Designing an antibody Fv against a DUF5678 domain protein

This site asks one antibody surface to suit two kinds of chemistry: helices bearing charged and polar side chains, and a loop-like tail rich in greasy and aromatic ones. Covering oily surface is generally favorable, but burying a polar group without a partner carries a cost.

The target is a DUF5678 domain-containing protein from Gammaproteobacteria: MNAKKEVDDNFNFFKTQLSDFKKNHLNQYALLHKKQVSGFYESENDAIQIGMKDYGEGCFSVQKVASTNIELGYQSYVIF

The starting antibody Fv is: VH: EVQLQESGPSLVKPSQTLSLTCSVTGDSITYNYYSWIRKFPGNKLEYMGYIDFYGRAYYHPSLKSRISITRDTSKNQYYLQLNSVTTEDTATYYCARMGSNYWGQGTSVTVSS VL: DIVLTQSPATLSVTPGDSVSLSCRASQSVSILLHWYQQKSHESPRLLIKYATKSFSGIPSRFSGSGSGTDFTLSINSVETEDFGMYFCQQHLGRQFTFGGGTKLEIK

Predicted complex (target, then binder):
């Protein structure tokens, strides 16, 4: 899995959907895999745990559905 | 081969800013995440923070008010600034590439009057 | 904040002994726990990632087990080059907290 490509693809997709996500998921955390959201969670840590369980290292990312600034979220890229 | 090398002062006075450079060869710093870690006297490790693919930095909450991690992609270098240092910041500082066993050799910094 | 508690703080052994090092997390970190070795005057070295997966080039005498809150690093038949510090690290969120370390020393 190319982790950088996964994160980049997910982030670009997330940006195109943010207006819709804000309607019902503001301040929640989107779990993204292969340019799709598989779920929204109340905490970043919950989304990360599910992403690791379901997709594994380098195969997901997590984005906060924020009202203003879009920040790159958690990347499942390989640890230290 | 990927190599990381820390550089900077070995002695810094209290209340001053510690500034360190990590020079990276064999990889572009824009294609991996890069981090700063320190080891205190007494063999305790602290993960200080990292810089992501896009140049955004993320910090351990205990340091957030006084730490800055930045980069210069044209020099393939990234930097640590730690403001308002005290003797508690005396440590060996390492730069490292996330997800790998590529570390710098470490640079010893003493904070003393 | 997630706290990692390593025990024992110091473990004195004779080469050839088999040992287990404990790391306990204050809350579940799933399998997002990693083990490092640091010998004197060296940089840390990743041994085990994701609780059980050996990093490339690590001797087979090192193995990891556990999930959730209780994790163990096992060293089967300690070699003289194995003495040094051992740290666990959690990778949940962005804090990447290290444990306090276990010193493995010659008896």
């Amino acid at each position: 899995m190319n982790a950088k490509k996964e994160v980049d693809d997910n982030f670009n997709f997330f940006k195109t959907q943010l207006s819709d996500f804000k309607k019902n998921h503001l301040n929640q955390y989107a779990l993204l895999h292969k340019k799709q959201v598989s779920g929204f969670y109340e905490s970043e840590n919950d989304a990360i745990q599910i992403g690791m369980k379901d997709y594994g290292e380098g195969c997901f990312s997590v984005q906060k559905v924020a009202s203003t600034n879009i920040e790159l979220g958690y990347q499942s890229y390989v640890i230290f | 081969e990927v190599q990381l090398q820390e550089s900077g002062p070995s002695l810094v006075k209290p209340s001053q800013t510690l500034s360190l450079t990590c020079s990276v060869t064999g990889d572009s710093i824009t294609y991996n995440y890069y981090s700063w870690i320190r080891k205190f006297p007494g063999n305790k490790l602290e993960y200080m923070g990292y810089i992501d693919f896009y140049g955004r930095a993320y910090y351990h909450p205990s340091l957030k008010s006084r730490i800055s991690i930045t980069r210069d992609t044209s020099k393939n270098q990234y930097y640590l600034q730690l403001n308002s240092v005290t003797t508690e910041d005396t440590a060996t500082y390492y730069c490292a590439r996330m997800g790998s066993n590529y570390w710098g050799q470490g640079t010893s910094v003493t904070v003393s009057s | 904040d997630i706290v990692l508690t390593q025990s024992p703080a110091t473990l004195s052994v004779t080469p050839g002994d088999s040992v287990s090092l404990s790391c306990r997390a204050s809350q579940s970190v799933s399998i997002l726990l990693h083990w490092y070795q640091q010998k004197s005057h060296e940089s840390p070295r990743l041994l085990i990632k994701y609780a059980t997966k050996s990093f490339s080039g690590i001797p087979s005498r090192f193995s990891g087990s556990g999930s959730g809150t209780d994790f163990t690093l096992s060293i089967n038949s300690v070699e003289t080059e194995d003495f040094g510090m051992y740290f666990c690290q959690q990778h949940l969120g962005r804090q990447f907290t290290f444990g306090g370390g276990t010193k493995l020393e010659i008896k």

All structures and outcomes here come from comparing computed models of the interface, and none is measured. Numbering runs sequentially along each chain. Antibody residues are marked heavy or light, and the others belong to the target. Each candidate is compared with the reference, the best design so far, which begins as the starting Fv.

1. Heavy M98 rests against target F80, while light H91 only grazes Y74 and Y77. Is binding lost with heavy M98L and light H91L? No, it is predicted to hold, and the reference stays. Heavy L98 has no lasting contact and light L91 merely brushes Y77, so neither leucine seems to add useful packing.

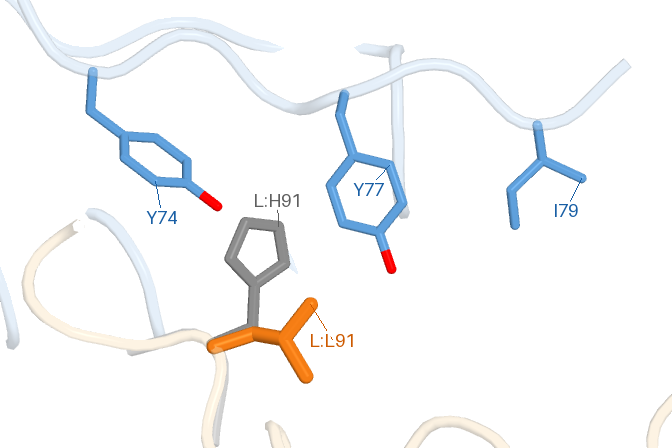
Light H91L near Y74, Y77 and I79, with the old side chain gray, the new one orange and target residues blue. Throughout, dashed lines are the polar contacts of just the one model drawn; some don't hold up in repeat predictions, and the text doesn't count them.

2. Heavy Y33 packs and hydrogen-bonds with Q75, and heavy G99 just reaches I79 and F80. Do heavy Y33W and G99N leave affinity intact? Yes, modelled affinity is similar, so neither swap is kept. Both new residues meet Y77, the tryptophan stays against Q75, and heavy D52 now hydrogen-bonds to Q75. Losing the salt bridge from light K49 to E57 may offset these gains.

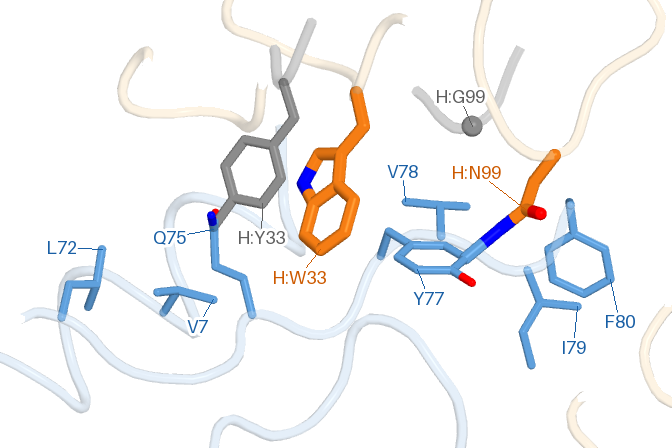
Heavy Y33W and G99N with target Q75, Y77, I79 and F80.

3. Heavy S100 has no regular partner, light Y50 lies against M52 and E57, and light L92 meets N45. What do heavy S100R, light Y50N and light L92F do to binding? They impair it in the prediction and are dropped. The model cannot place this candidate reliably, leaving no contacts to explain the decline.

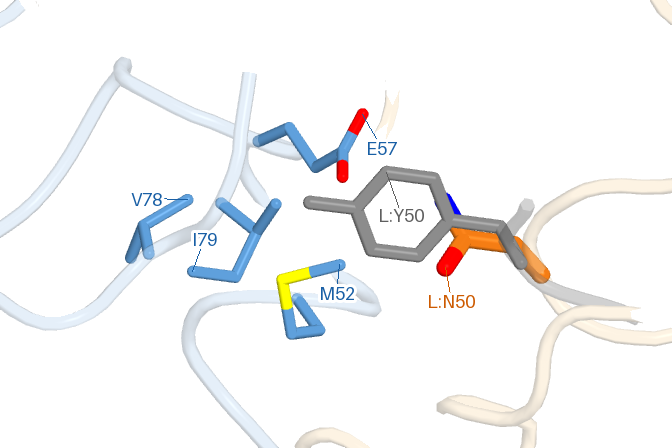
Light Y50N with target M52, E57, V78 and I79.

4. Heavy Y31 packs against K4, and light H34 has no steady partner. Is it true that a candidate with heavy Y31Q and light H34W binds more poorly? No, computed binding is comparable, and the reference stands. The glutamine nearly loses K4 while the tryptophan reaches I79, perhaps an even trade.

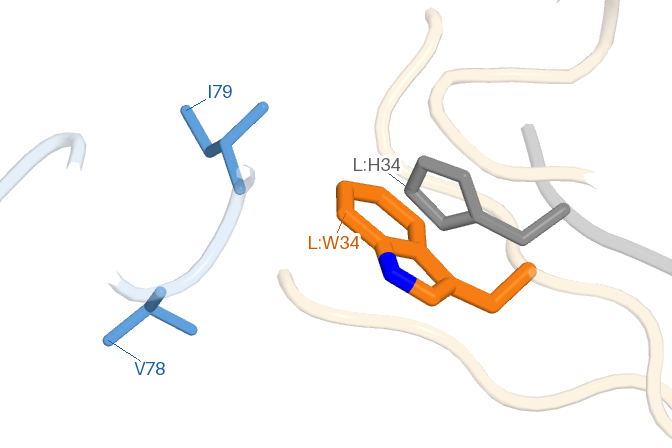
Light H34W beside target V78 and I79.

5. Heavy M98 touches F80, light L33 makes no lasting contact, and light H91 skims Y74 and Y77. Do heavy M98A, light L33F and light H91F sacrifice binding strength? No, predicted strength improves, and this becomes the reference. Light F91 packs against Y77 and F80, heavy A98 still meets F80, and light F33 stays off the target. Heavy Y33 leaves Q75 to join heavy Y50 against F80, whose backbone gains a hydrogen bond from light H34. Enclosing this terminal phenylalanine in aromatic rings plausibly drives the gain, though no single swap can be credited.

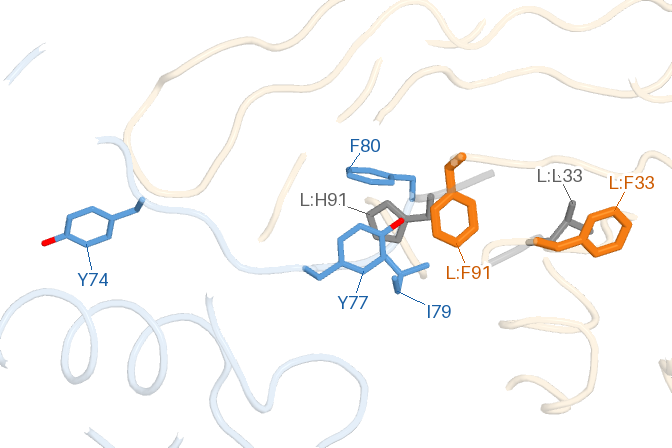
Light H91F and L33F with target Y74, Y77, I79 and F80.

6. Light Y50 covers M52 and E57, and light L92 sits against N45. Is a candidate with light Y50H and L92F predicted to be the better binder? No, it is comparable and is set aside. Both replacements keep those partners, although heavy Y33 loses a hydrogen bond to the S76 backbone. Since L92F is tolerated here, the other swaps become likelier suspects in candidate 3.

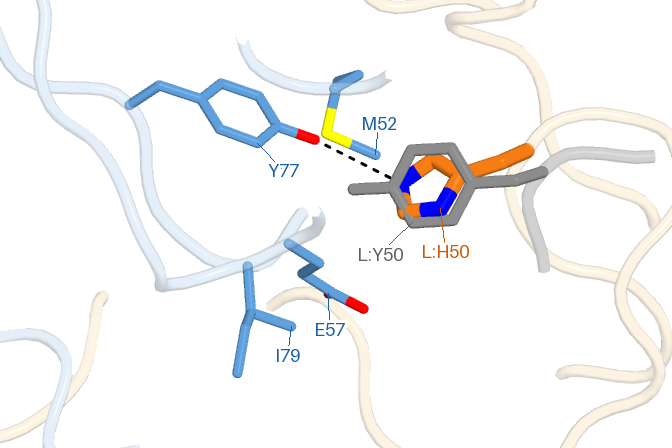
Light Y50H with target M52, E57, Y77 and I79.

7. Heavy Y31 leans on K4, and the backbone of light G93 hydrogen-bonds to N45. Is binding lost with heavy Y31E and light G93D? No, the model predicts a gain, and both swaps enter the reference. The glutamate keeps K4 and hydrogen-bonds to N2. The aspartate adds a side-chain hydrogen bond to N45, which light L32 now also touches. Carboxylates accept hydrogen bonds well from asparagine amides, so either swap could contribute.

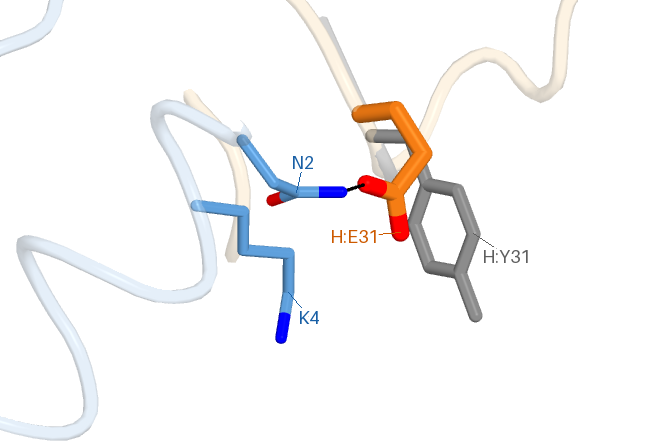
Heavy Y31E beside target N2 and K4.

8. Heavy Y33 packs against F80, and heavy R56 hydrogen-bonds to the G73 backbone. Do heavy Y33I and R56Y leave affinity intact? Yes, expected affinity holds, and the reference is unchanged. The isoleucine meets Y77 instead, and the tyrosine rests on G73. Light S30 gains contact with Q49 as heavy E31 loses its bond to N2, so the exchanges may cancel.

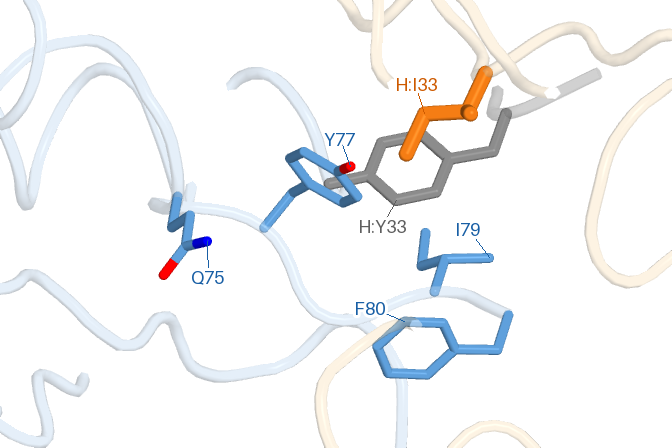
Heavy Y33I with target Q75, Y77, I79 and F80.

9. Heavy G99 lies just within reach of I79 and F80, and light R94 forms a salt bridge with E44. How do heavy G99R and light R94Y affect binding? They weaken predicted binding and are discarded. Heavy R99 reaches E57, V78 and F80, while light Y94 touches S76 and offers E44 a neutral hydrogen bond. Heavy Y47 replaces heavy Y33 against F80, and the bond to N2 disappears. The lost charge pair or a bulky cation crowding the greasy tail could be responsible.

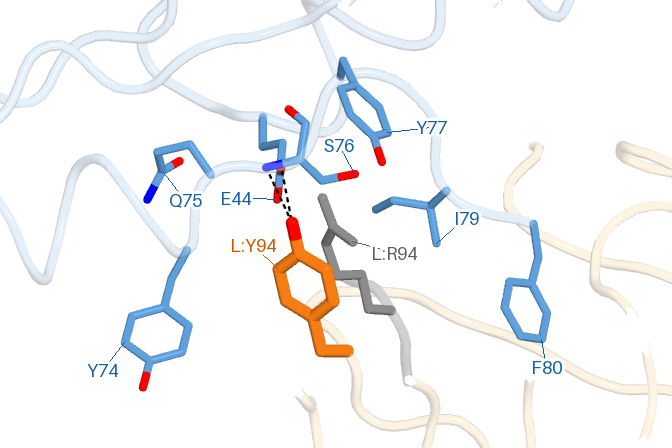
Light R94Y with target E44, S76 and Y77.

10. Heavy Y58 grazes Y74, light L92 meets N45, and light F96 packs against F80. Do heavy Y58W, light L92Q and light F96L make a poorer binder? No, modelled binding is much the same, and the reference remains. The tryptophan finds no partner, the glutamine hydrogen-bonds to N45, and the leucine keeps F80, while heavy Y54 slips off V7. A smaller hydrophobic group apparently suffices at light 96.

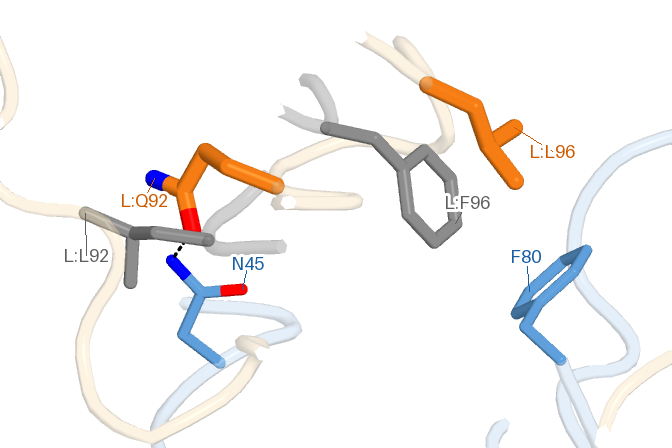
Light F96L and L92Q with target N45 and F80.

11. Heavy R56 bonds to the G73 backbone, and heavy Y58 brushes Y74. Do heavy R56W and Y58F sacrifice strength? No, computed strength is preserved, but neither is adopted. The new rings lie against G73 and Y74 respectively, and heavy E31 loses its bond to N2. Extra aromatic contact here seems only to replace the lost hydrogen bonds.

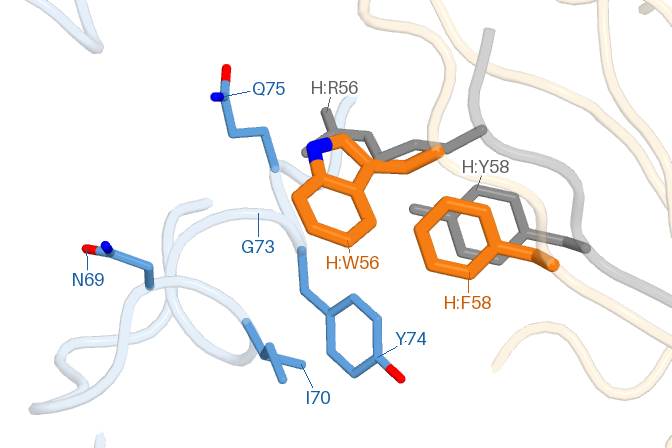
Heavy R56W and Y58F near target G73, Y74 and Q75.

12. Heavy T30 is marginally in contact with K4, and light S30 hydrogen-bonds to Q49. Are heavy T30E and light S30G predicted to make a better binder? Yes, and both are carried forward. Each new residue only skims its predecessor's partner, but the light I31 backbone now hydrogen-bonds to Q49, and light L32 packs against it. Glycine may let the loop settle closer, and glutamate may benefit from the nearby positive charge of K4.

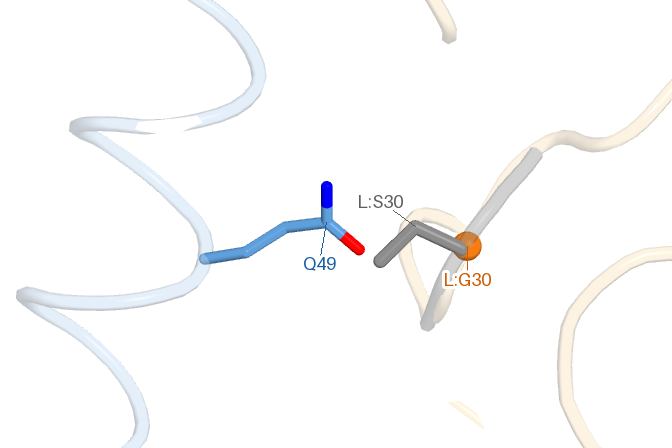
Light S30G beside target Q49.

13. Heavy Y58 now grazes Q75, and light F55 has no consistent target contact. Is binding lost with heavy Y58N and light F55M? No, predicted binding rises, making this the reference. Neither new residue steadily touches the target, so the contacts do not explain the improvement.

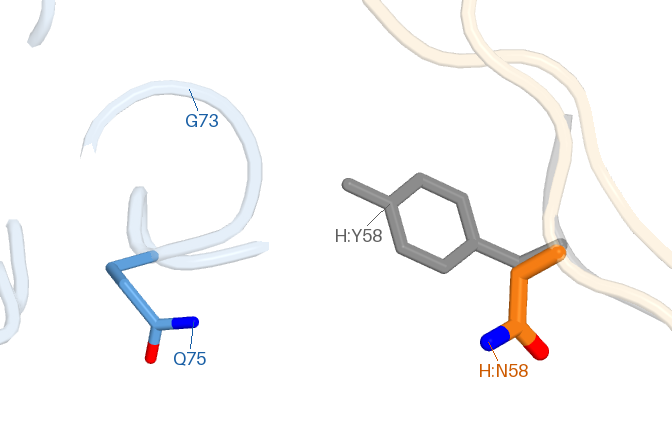
Heavy Y58N near target G73 and Q75.

14. Heavy Y33 now rests against V78, and heavy Y50 against F80. Do heavy Y33M and Y50S leave affinity intact? No, modelled affinity drops, and the reference is retained. The methionine reaches Y77 and F80, but the serine touches nothing steadily. Because heavy 33 has tolerated tryptophan and isoleucine, removing the heavy Y50 ring from beside F80 is the likelier cause.

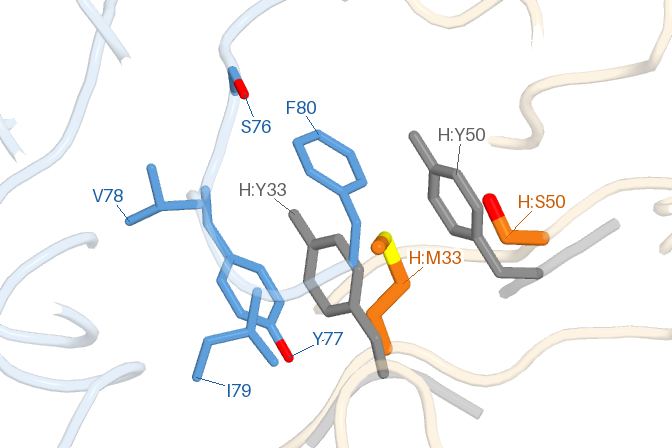
Heavy Y33M and Y50S with target Y77, V78 and F80.

15. Heavy Y54 packs against V7 and hydrogen-bonds to D8, while light F91 meets F80. What follows for binding from heavy Y54R and light F91I? It is predicted to suffer, and the candidate is rejected. The arginine forms a salt bridge with D8 and touches F11 but gives up V7, and the isoleucine still meets F80. Flat rings may fit these places better, although the two effects cannot be separated.

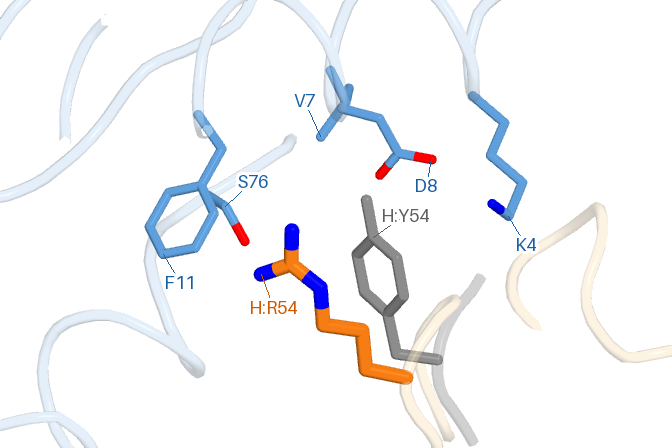
Heavy Y54R with target V7, D8 and F11.

16. Heavy Y54 engages V7 and D8, heavy R97 has no regular target partner, and light H34 hydrogen-bonds to the F80 backbone. Is it true that heavy Y54F, heavy R97T and light H34K weaken binding? Yes, predicted binding falls sharply, and the reference stays. Lacking a hydroxyl, heavy F54 scarcely reaches V7 or D8. Light K34 only brushes F80, whose backbone bonds to light Y50 instead. These disrupted hydrogen bonds are plausible causes, though heavy T97, still off the target, might also alter its loop's shape.

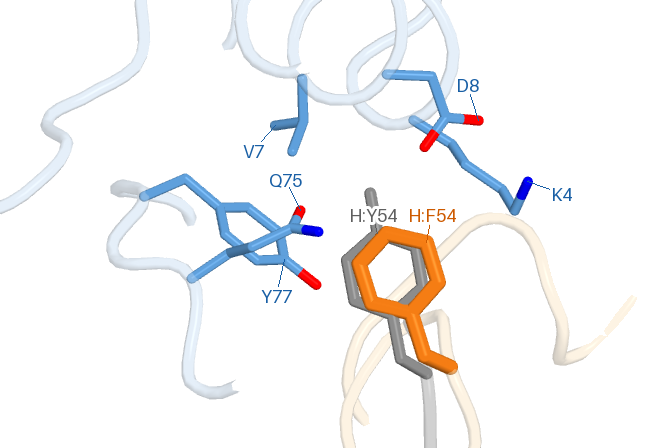
Heavy Y54F with target K4, V7 and D8.

The best design is candidate 13, which carries heavy T30E, Y31E, Y58N and M98A with light S30G, L33F, F55M, H91F and G93D. Its interface is confidently modelled, and it is predicted to bind far better than the starting Fv.

Its sequence is: VH: EVQLQESGPSLVKPSQTLSLTCSVTGDSIEENYYSWIRKFPGNKLEYMGYIDFYGRANYHPSLKSRISITRDTSKNQYYLQLNSVTTEDTATYYCARAGSNYWGQGTSVTVSS VL: DIVLTQSPATLSVTPGDSVSLSCRASQSVGILFHWYQQKSHESPRLLIKYATKSMSGIPSRFSGSGSGTDFTLSINSVETEDFGMYFCQQFLDRQFTFGGGTKLEIK

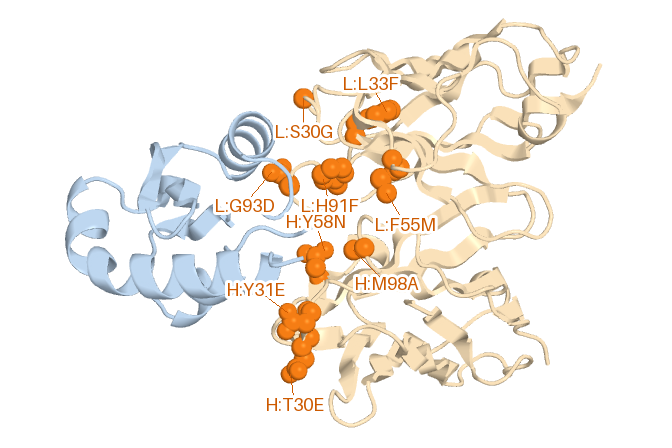
The whole final complex, with the target pale blue, the binder pale orange and side chains that differ from the start as orange spheres.

The predictions favor a hydrophobic, largely aromatic pocket around target F80, built from heavy Y50, light F91 and light F96, with light H34 bonding to its backbone. Along the helical face, they favor light R94 paired with E44, light D93 accepting a hydrogen bond from N45, and glycine at light 30 beside a backbone bond to Q49. A ring at light 50 covers M52, and light K49 pairs with E57. On the target's first helix, heavy F53 covers A3, K4 and V7, tyrosine at heavy 54 serves both V7 and D8, and acidic residues at heavy 30 and 31 appear welcome.

Heavy 33, heavy 56 and light 92 look forgiving. The predictions argue against shrinking heavy Y50 or light Y50 to small polar residues, replacing heavy Y54, giving up the E44 salt bridge, or putting long cations beside F80. Each of these cautions rests on swaps made in combination.